Minibinder edits against a Rhodococcus DUF6197 family protein

Target, a DUF6197 family protein from Rhodococcus (possibly one domain of it): MSEVSNVLNRAADLLEQDGWGQGKLRNSATGCRCALGAINDATNDCMKGPAAPRAYEVWSAAEDALSAEIGFDNIPHWNDALGRTATEVIAALRNAAKDAE

Starting minibinder, 92 residues: QDRLEKAKKLKKLMEEMVRKEIEKRLKRYAKEPPPPSPSSFLELLDYSDYFQKDVMRDYIQFFQNIVMNNPDIDPEELAKSFFKRLKRMLPV

Predicted complex (target, then binder):
């Protein structure tokens, strides 16, 4: 359970540190990520060594937690919606992390 | 070596599942099927408004990385999980 929360908080950290974007999981030129790209990279960051075999399950649970928070299953479409902001996406990740504690 | 073959199998399975879904939706809406020659997964995605190319490419690579780091994972089971989640992301 704390692994899922750690991934979601790390994903929010990545968006704060490197930037939030739309249309791509990660923009290699700018470092910006969408919410799903941040979860993917956060999972790779957090689920190393002896934790690596649990990476898929934790990734899946992190996506489910964000989907529950935003009330919508299609995270890329939610992220890419017109008018979406970095603040909204980061807050959703932080709220999902709190709920996954 | 063995992980590489599993990753190639996973990619092929994921691409086949997406292709079948695109073809099904094209038939449903009476649209032309993809040309017989396209071998590129990204070219196939041009026939669907539902699949964002960059997202799908990165999803496939993400799952391939899981296989490369977890040699005991069954690529068929992983591909089924991918497609189950992908269908939840489709507009309906």

The site combines an aromatic and aliphatic surface (target L25, L36, Y56, W59 and P76) with charged residues (target K24, E63, D64 and D73). The binder meets it with helices 2 and 3. Helix 2 places Y59, F62 and F63 around target W59, while helix 3 pairs R85 and R88 with target acids.

The structures are modeled, so every effect on binding is a prediction, not a measurement. Each variant is built on, and compared with, the best design so far, called the parent. Edits always refer to the binder.

Y59F/F62Y/F63L is a poorer predicted binder than the start. In the parent, all three helix 2 rings touch target W59, and binder Y59 hydrogen-bonds to target E63. The edits remove that donor, add a hydroxyl at 62 and replace the ring at 63. The variant cannot be placed reliably on the target, so its contacts are unknown and no single edit can be blamed.

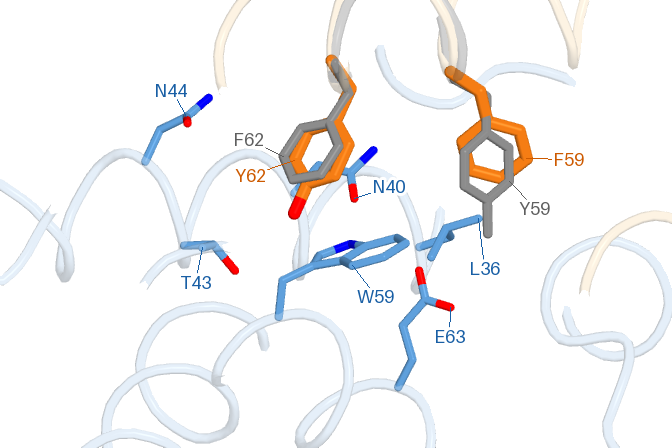
F62Y and Y59F laid onto the parent's pose near target L36, N40, W59 and E63, with old side chains gray, new ones orange and target residues blue. Dashes in these pictures mark polar contacts in a single prediction; the text goes by what most predictions agree on, which may be fewer bonds.

With I66F, computed binding goes up sharply. The isoleucine, late in helix 2, only grazes target Y56, whereas phenylalanine rests against target A55, Y56 and W59. A flat, nonpolar ring probably fills space beside these aromatics that the shorter side chain leaves open. Binder N69 and N70 also reach target A52 and P53, though binder D58 and Y59 lose some packing. This variant becomes the parent.

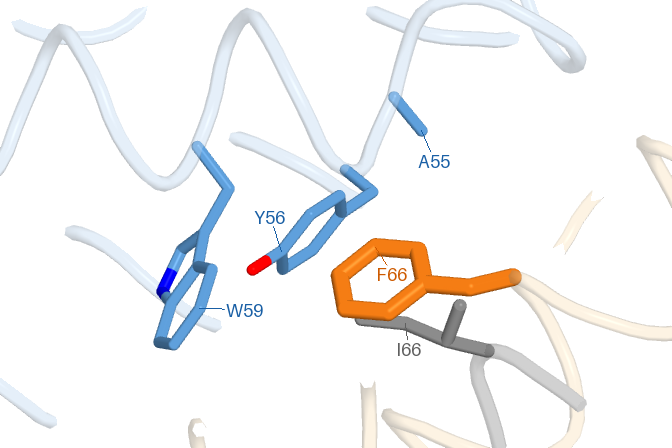
I66F beside target A55, Y56 and W59.

F62M/R88K has a positive predicted effect, and both edits are kept. In helix 2, flexible methionine retains the ring's contacts with target N40, T43 and W59 but leaves N44. In helix 3, lysine lies against the acidic target D73, where arginine lay against N74. Binder Y47 also gains a hydrogen bond to target N74, and binder Y50 meets target G23 and P76. Either edit could be responsible.

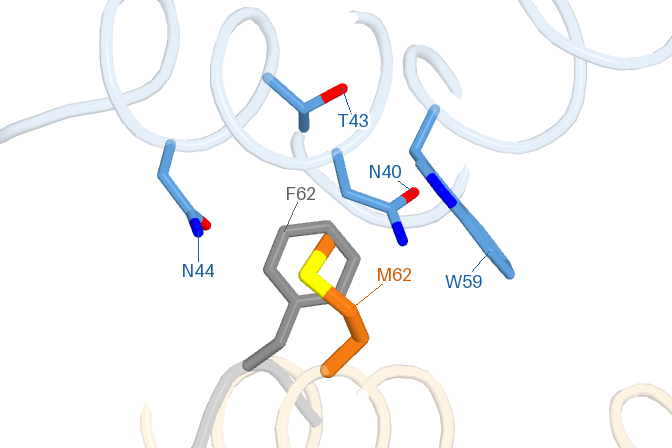
F62M with target N40, T43, N44 and W59.

F82V makes a much poorer predicted binder. From helix 3, the parent's phenylalanine reaches target Y56 and W59, while valine hardly gets to Y56. It seems too short to help cover the aromatic pair, and contacts gained elsewhere do not make up the difference.

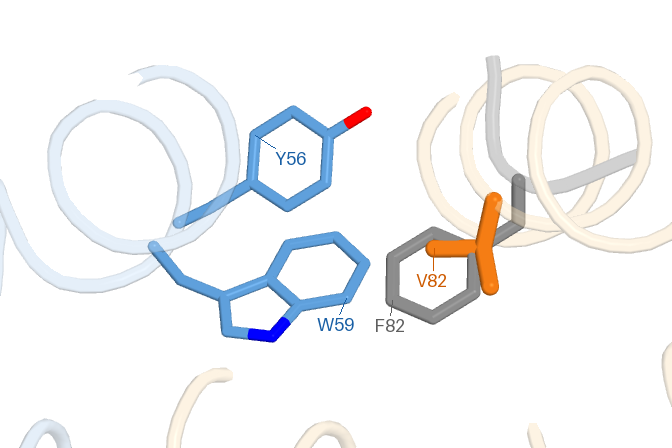
F82V next to target Y56 and W59.

Computed binding goes down with Y50F/L90K. Binder Y50, in helix 2, sits against target G23, K24 and P76, but phenylalanine holds no lasting contact. Loop position 90 only brushes target N74 as either residue. The missing hydroxyl may matter, as may the new charge at 90, and the pair does not separate them.

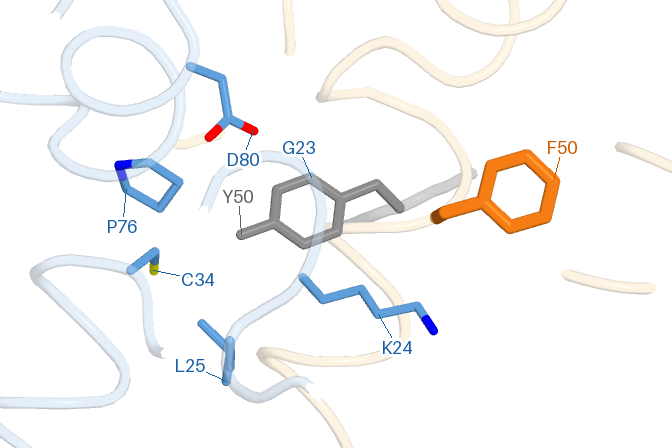
Y50F near target G23, K24 and P76.

The predicted effect of F66W is strongly negative. Tryptophan keeps the contacts with target A55, Y56 and W59 and adds T43. Farther away, however, binder Y47 and D54 lose hydrogen bonds to target N74 and the L25 backbone, and binder Y50 leaves target P76. The larger ring may fit only by shifting the rest of helix 2.

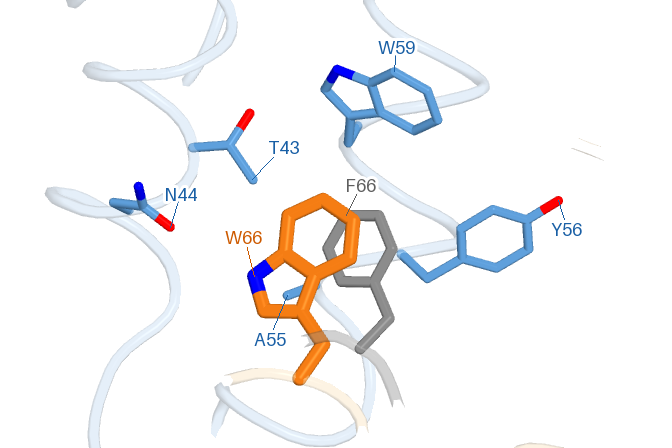
F66W among target T43, A55, Y56 and W59.

N70D/M89Q leaves computed binding about level, and the parent stays. Binder N70, in the loop after helix 2, hydrogen-bonds to the backbone of target P53; aspartate lacks the amide donor and scarcely touches it. In helix 3, glutamine keeps methionine's packing on target P76 but loses the contacts with N74. Gains such as a hydrogen bond from binder Y59 to target N40 may offset these losses.

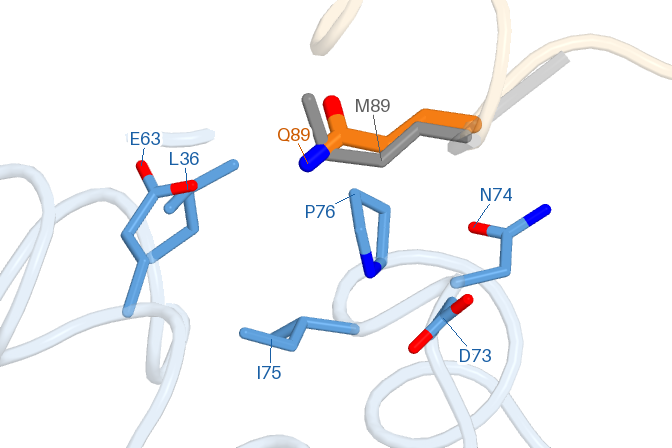
M89Q with target D73, N74 and P76.

N65I/F66I is a far poorer predicted binder. In the parent's helix 2, N65 only skims target N44, while F66 lies against target A55, Y56 and W59. The variant has no dependable modeled placement. Undoing the favorable I66F is the likely cause, although replacing a polar side chain at 65 may contribute.

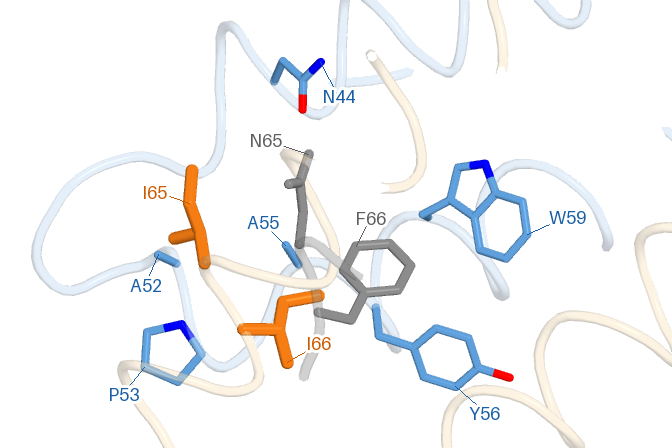
F66I and N65I with target N44, A55, Y56 and W59.

With N69D, computed binding goes down. The asparagine at the end of helix 2 rests on target A52, and aspartate loses that contact. The two are nearly the same size, so charge is the likelier explanation: a carboxylate gains little beside alanine and is generally unfavorable at a helix's C-terminal end.

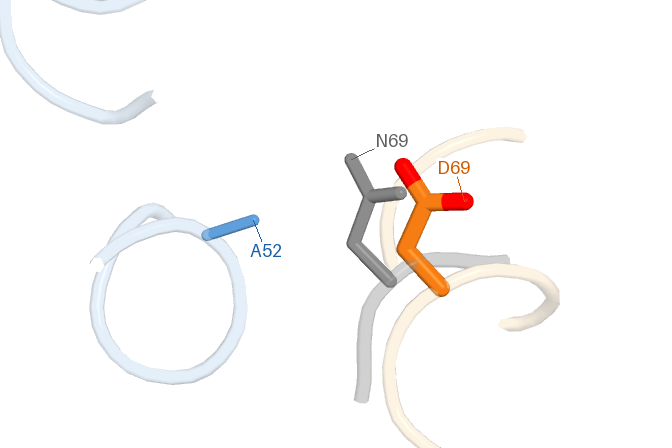
N69D beside target A52.

Y50K/Y59F/F66L has a large negative predicted effect. All three edits fall in helix 2. Lysine gives up the tyrosine's contacts with target G23, K24 and P76. Binder F59 still packs against target L36 and W59, and adds L25, but cannot hydrogen-bond to E63. Binder L66 keeps target A55 and Y56 but trades W59 for M47. The lost hydroxyl at 59 and the lost ring at 66 are both plausible causes.

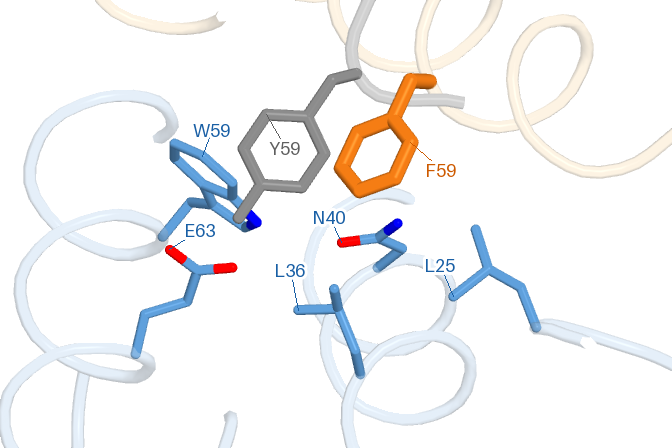
Y59F among target L25, L36, W59 and E63.

Y50R/V55I/S81K is a better predicted binder and becomes the parent. In helix 2, isoleucine settles against target L25, which valine only grazed, while arginine has no steady contact here in place of the tyrosine's packing. In helix 3, lysine lies along target Y56, replacing serine's hydrogen bond. Binder D54 also gains packing on target K24. Added nonpolar contact may explain the gain, though no edit is isolated, and tyrosine at 50 appears dispensable in this combination.

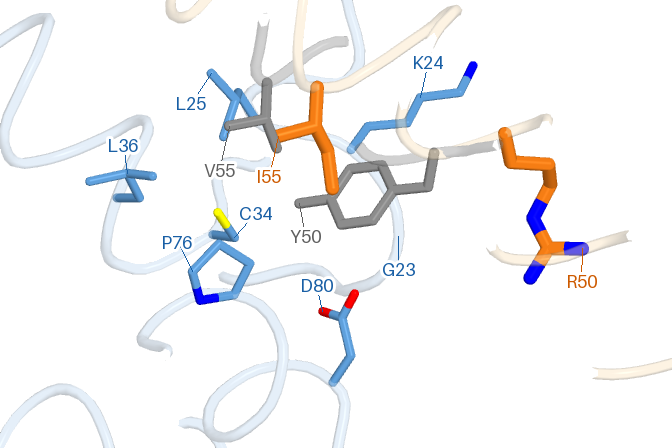
Y50R and V55I near target G23, K24, L25, L36 and P76.

Computed binding goes down steeply with R85V/L90F. Binder R85, in helix 3, packs against target W59 and S60, hydrogen-bonds to the S60 backbone and forms salt bridges with E63 and D64. Valine has neither the reach nor the charge, and merely brushes target L36. Phenylalanine at loop position 90 finds no stable partner. Losing the arginine is probably the main cost.

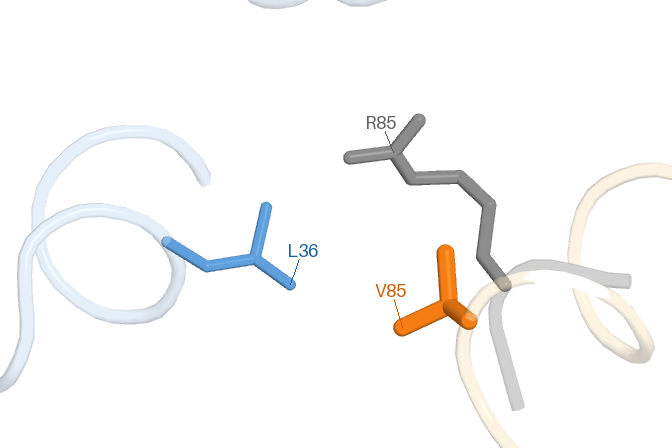
R85V near target L36, with the parent laid onto the variant's pose.

R19E/P35K/F66V gives a much poorer predicted binder. Positions 19, in helix 1, and 35, in a loop, have no lasting target contact before or after. Valine at 66 loses target A55, Y56 and W59 and only skims P50, while binder N69 and N70 lose their packing on target A52 and hydrogen bond to P53, respectively. This points to F66V, though the other edits could affect the binder's fold.

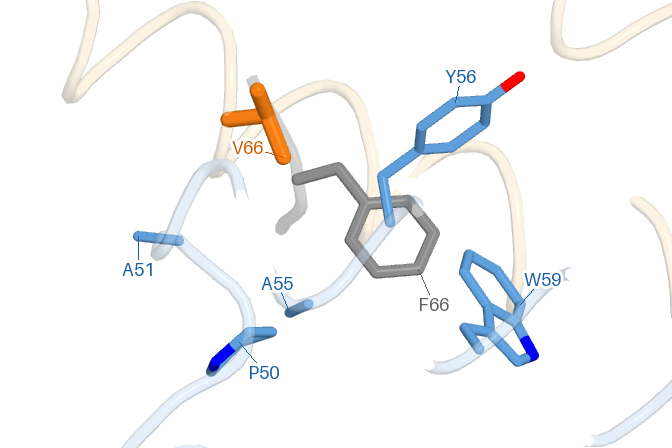
F66V with target P50, A55, Y56 and W59.

For Y59R/F66Y/F82H, the predicted effect is strongly negative. Arginine forms a salt bridge with target E63 in place of the hydrogen bond, but gives up L36. Binder Y66 hydrogen-bonds to the target P53 backbone and keeps Y56, yet leaves A55 and W59. Histidine at 82 still touches target W59. Each edit adds polarity around that tryptophan, and the new polar bonds apparently do not repay the lost nonpolar packing.

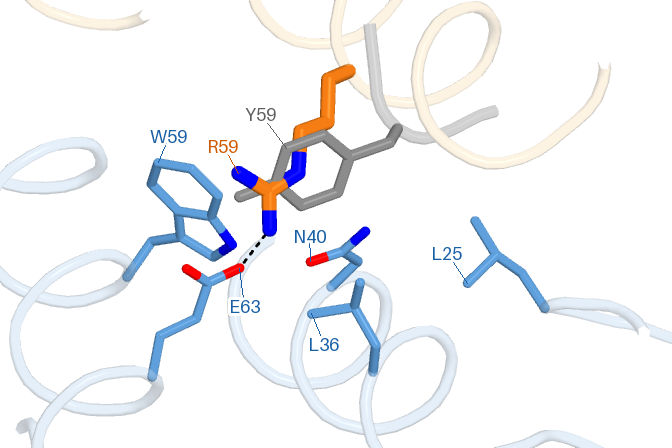
Y59R beside target L36, W59 and E63.

N70H is a poorer predicted binder. Histidine in this loop stays against target P53 but loses asparagine's hydrogen bond to its backbone. That loss is an incomplete explanation, since N70D/M89Q also lacks the bond at no clear cost. The ring's bulk may be less well tolerated.

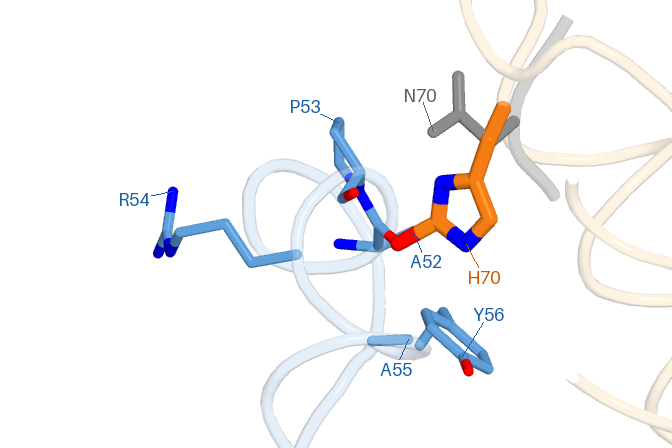
N70H near target A52, P53 and Y56.

I55H sends computed binding far down. Both side chains reach from helix 2 to target L25, and the only contact lost is between binder M62 and target T43, so the contacts do not explain the size of the drop. One possibility is the cost of burying a polar imidazole against leucine.

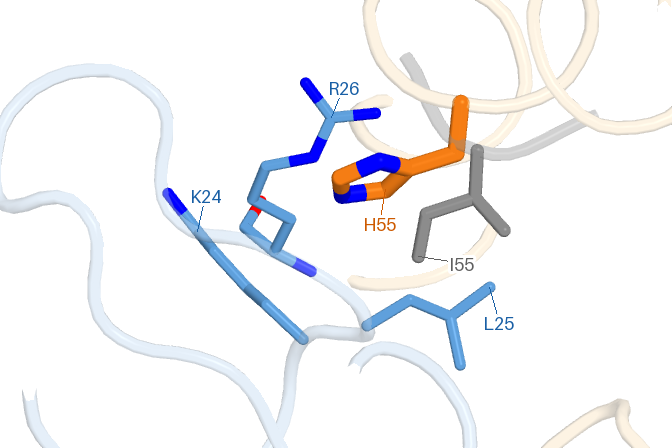
I55H with target K24, L25 and R26, with the parent laid onto the variant's pose.

K81Y/L90M has a large negative predicted effect. Tyrosine keeps lysine's contact with target Y56 and adds packing and a hydrogen bond at S60, while position 90 still only grazes target N74. Binder R85, one turn along helix 3, loses its hydrogen bond to the target S60 backbone. The ring may crowd the arginine, but a cost from L90M cannot be excluded.

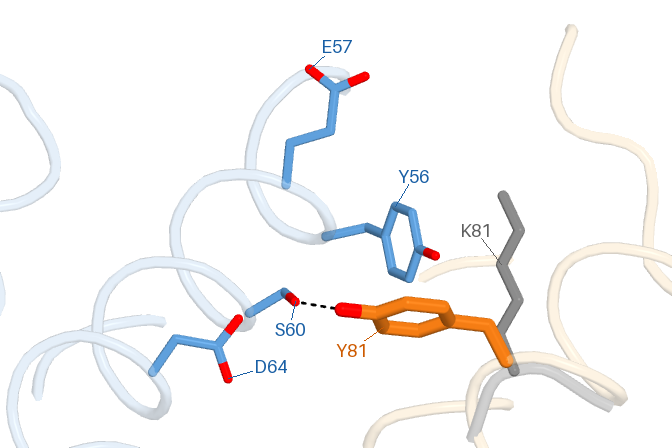
K81Y next to target Y56, E57, S60 and D64.

With D58E, computed binding goes up, and the edit is carried forward. Aspartate in helix 2 already touches target L25 and forms a salt bridge with R26. Glutamate keeps both and also packs against and hydrogen-bonds to target N40, although binder M62 leaves target T43. The extra methylene seems to supply the reach for both polar partners.

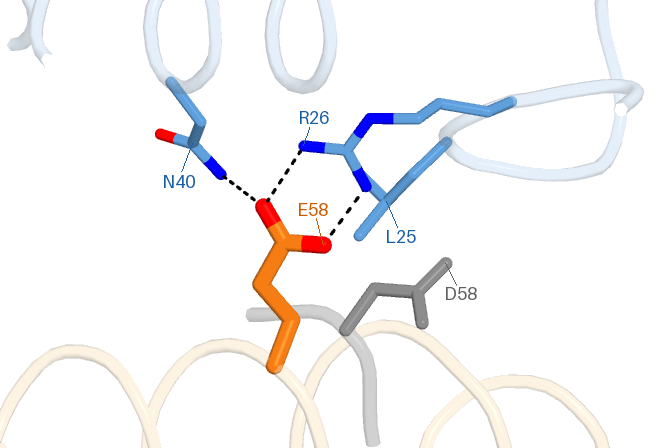
D58E with target L25, R26 and N40.

N70D/K84E has an essentially neutral predicted effect and is not kept. Aspartate remains against target P53 without the backbone hydrogen bond, again suggesting that this bond can be spared. Position 84, in helix 3, makes no steady target contact with either charge.

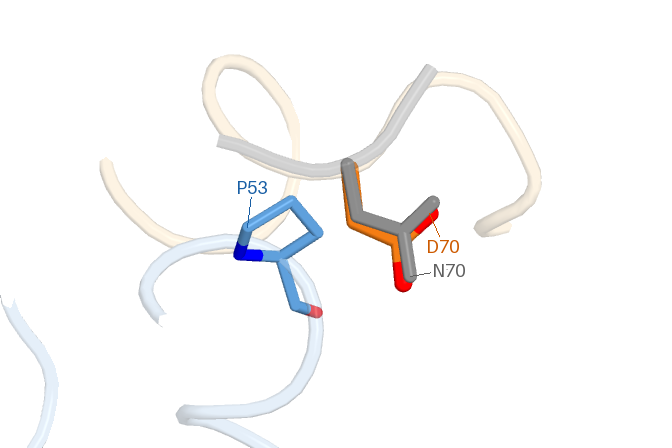
N70D beside target P53.

The best design overall is Y50R/V55I/D58E/F62M/I66F/S81K/R88K. It is a far better predicted binder than the start, and its interface is modeled with confidence. In that model, binder R50 hydrogen-bonds to the backbone of target G23, and binder I55 touches target P76 as well as L25.

Final sequence: QDRLEKAKKLKKLMEEMVRKEIEKRLKRYAKEPPPPSPSSFLELLDYSDRFQKDIMREYIQMFQNFVMNNPDIDPEELAKKFFKRLKKMLPV

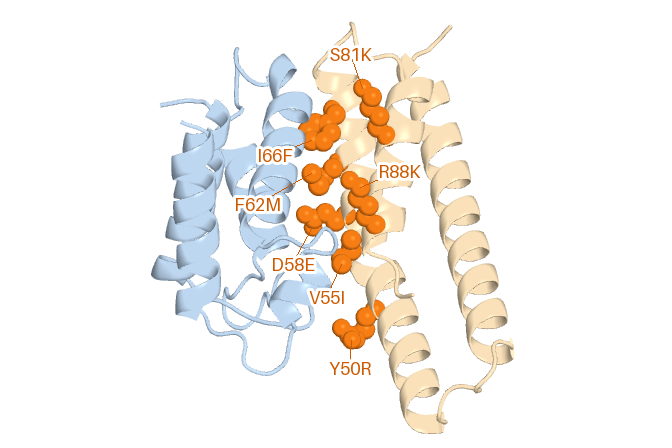
The whole final complex, with the target pale blue, the binder pale orange and side chains that differ from the start as orange spheres.

The predictions favor a binder that covers target Y56 and W59 with well-fitted nonpolar rings. Phenylalanines at binder 66 and 82 have the clearest support, each from single edits. Alongside them, binder Y59 and M62 rest on target W59, with the tyrosine hydroxyl reaching target E63. Near target L25, the preference is for an aliphatic side chain such as isoleucine at 55, and for glutamate at 58 to span target R26 and N40. Arginine at 85 appears to suit target E63 and D64, though its only replacement comes paired with another edit. Asparagine is preferred to aspartate at 69, while 70 tolerates either.

The predictions disfavor shrinking 66 or 82, enlarging 66 to tryptophan, and placing histidine at 55 or 70. Combined edits also argue against adding polarity around target W59 and, less clearly, against tyrosine at 81 or replacing binder L90. An added contact is no guarantee of better computed binding, especially when established contacts are lost to make it.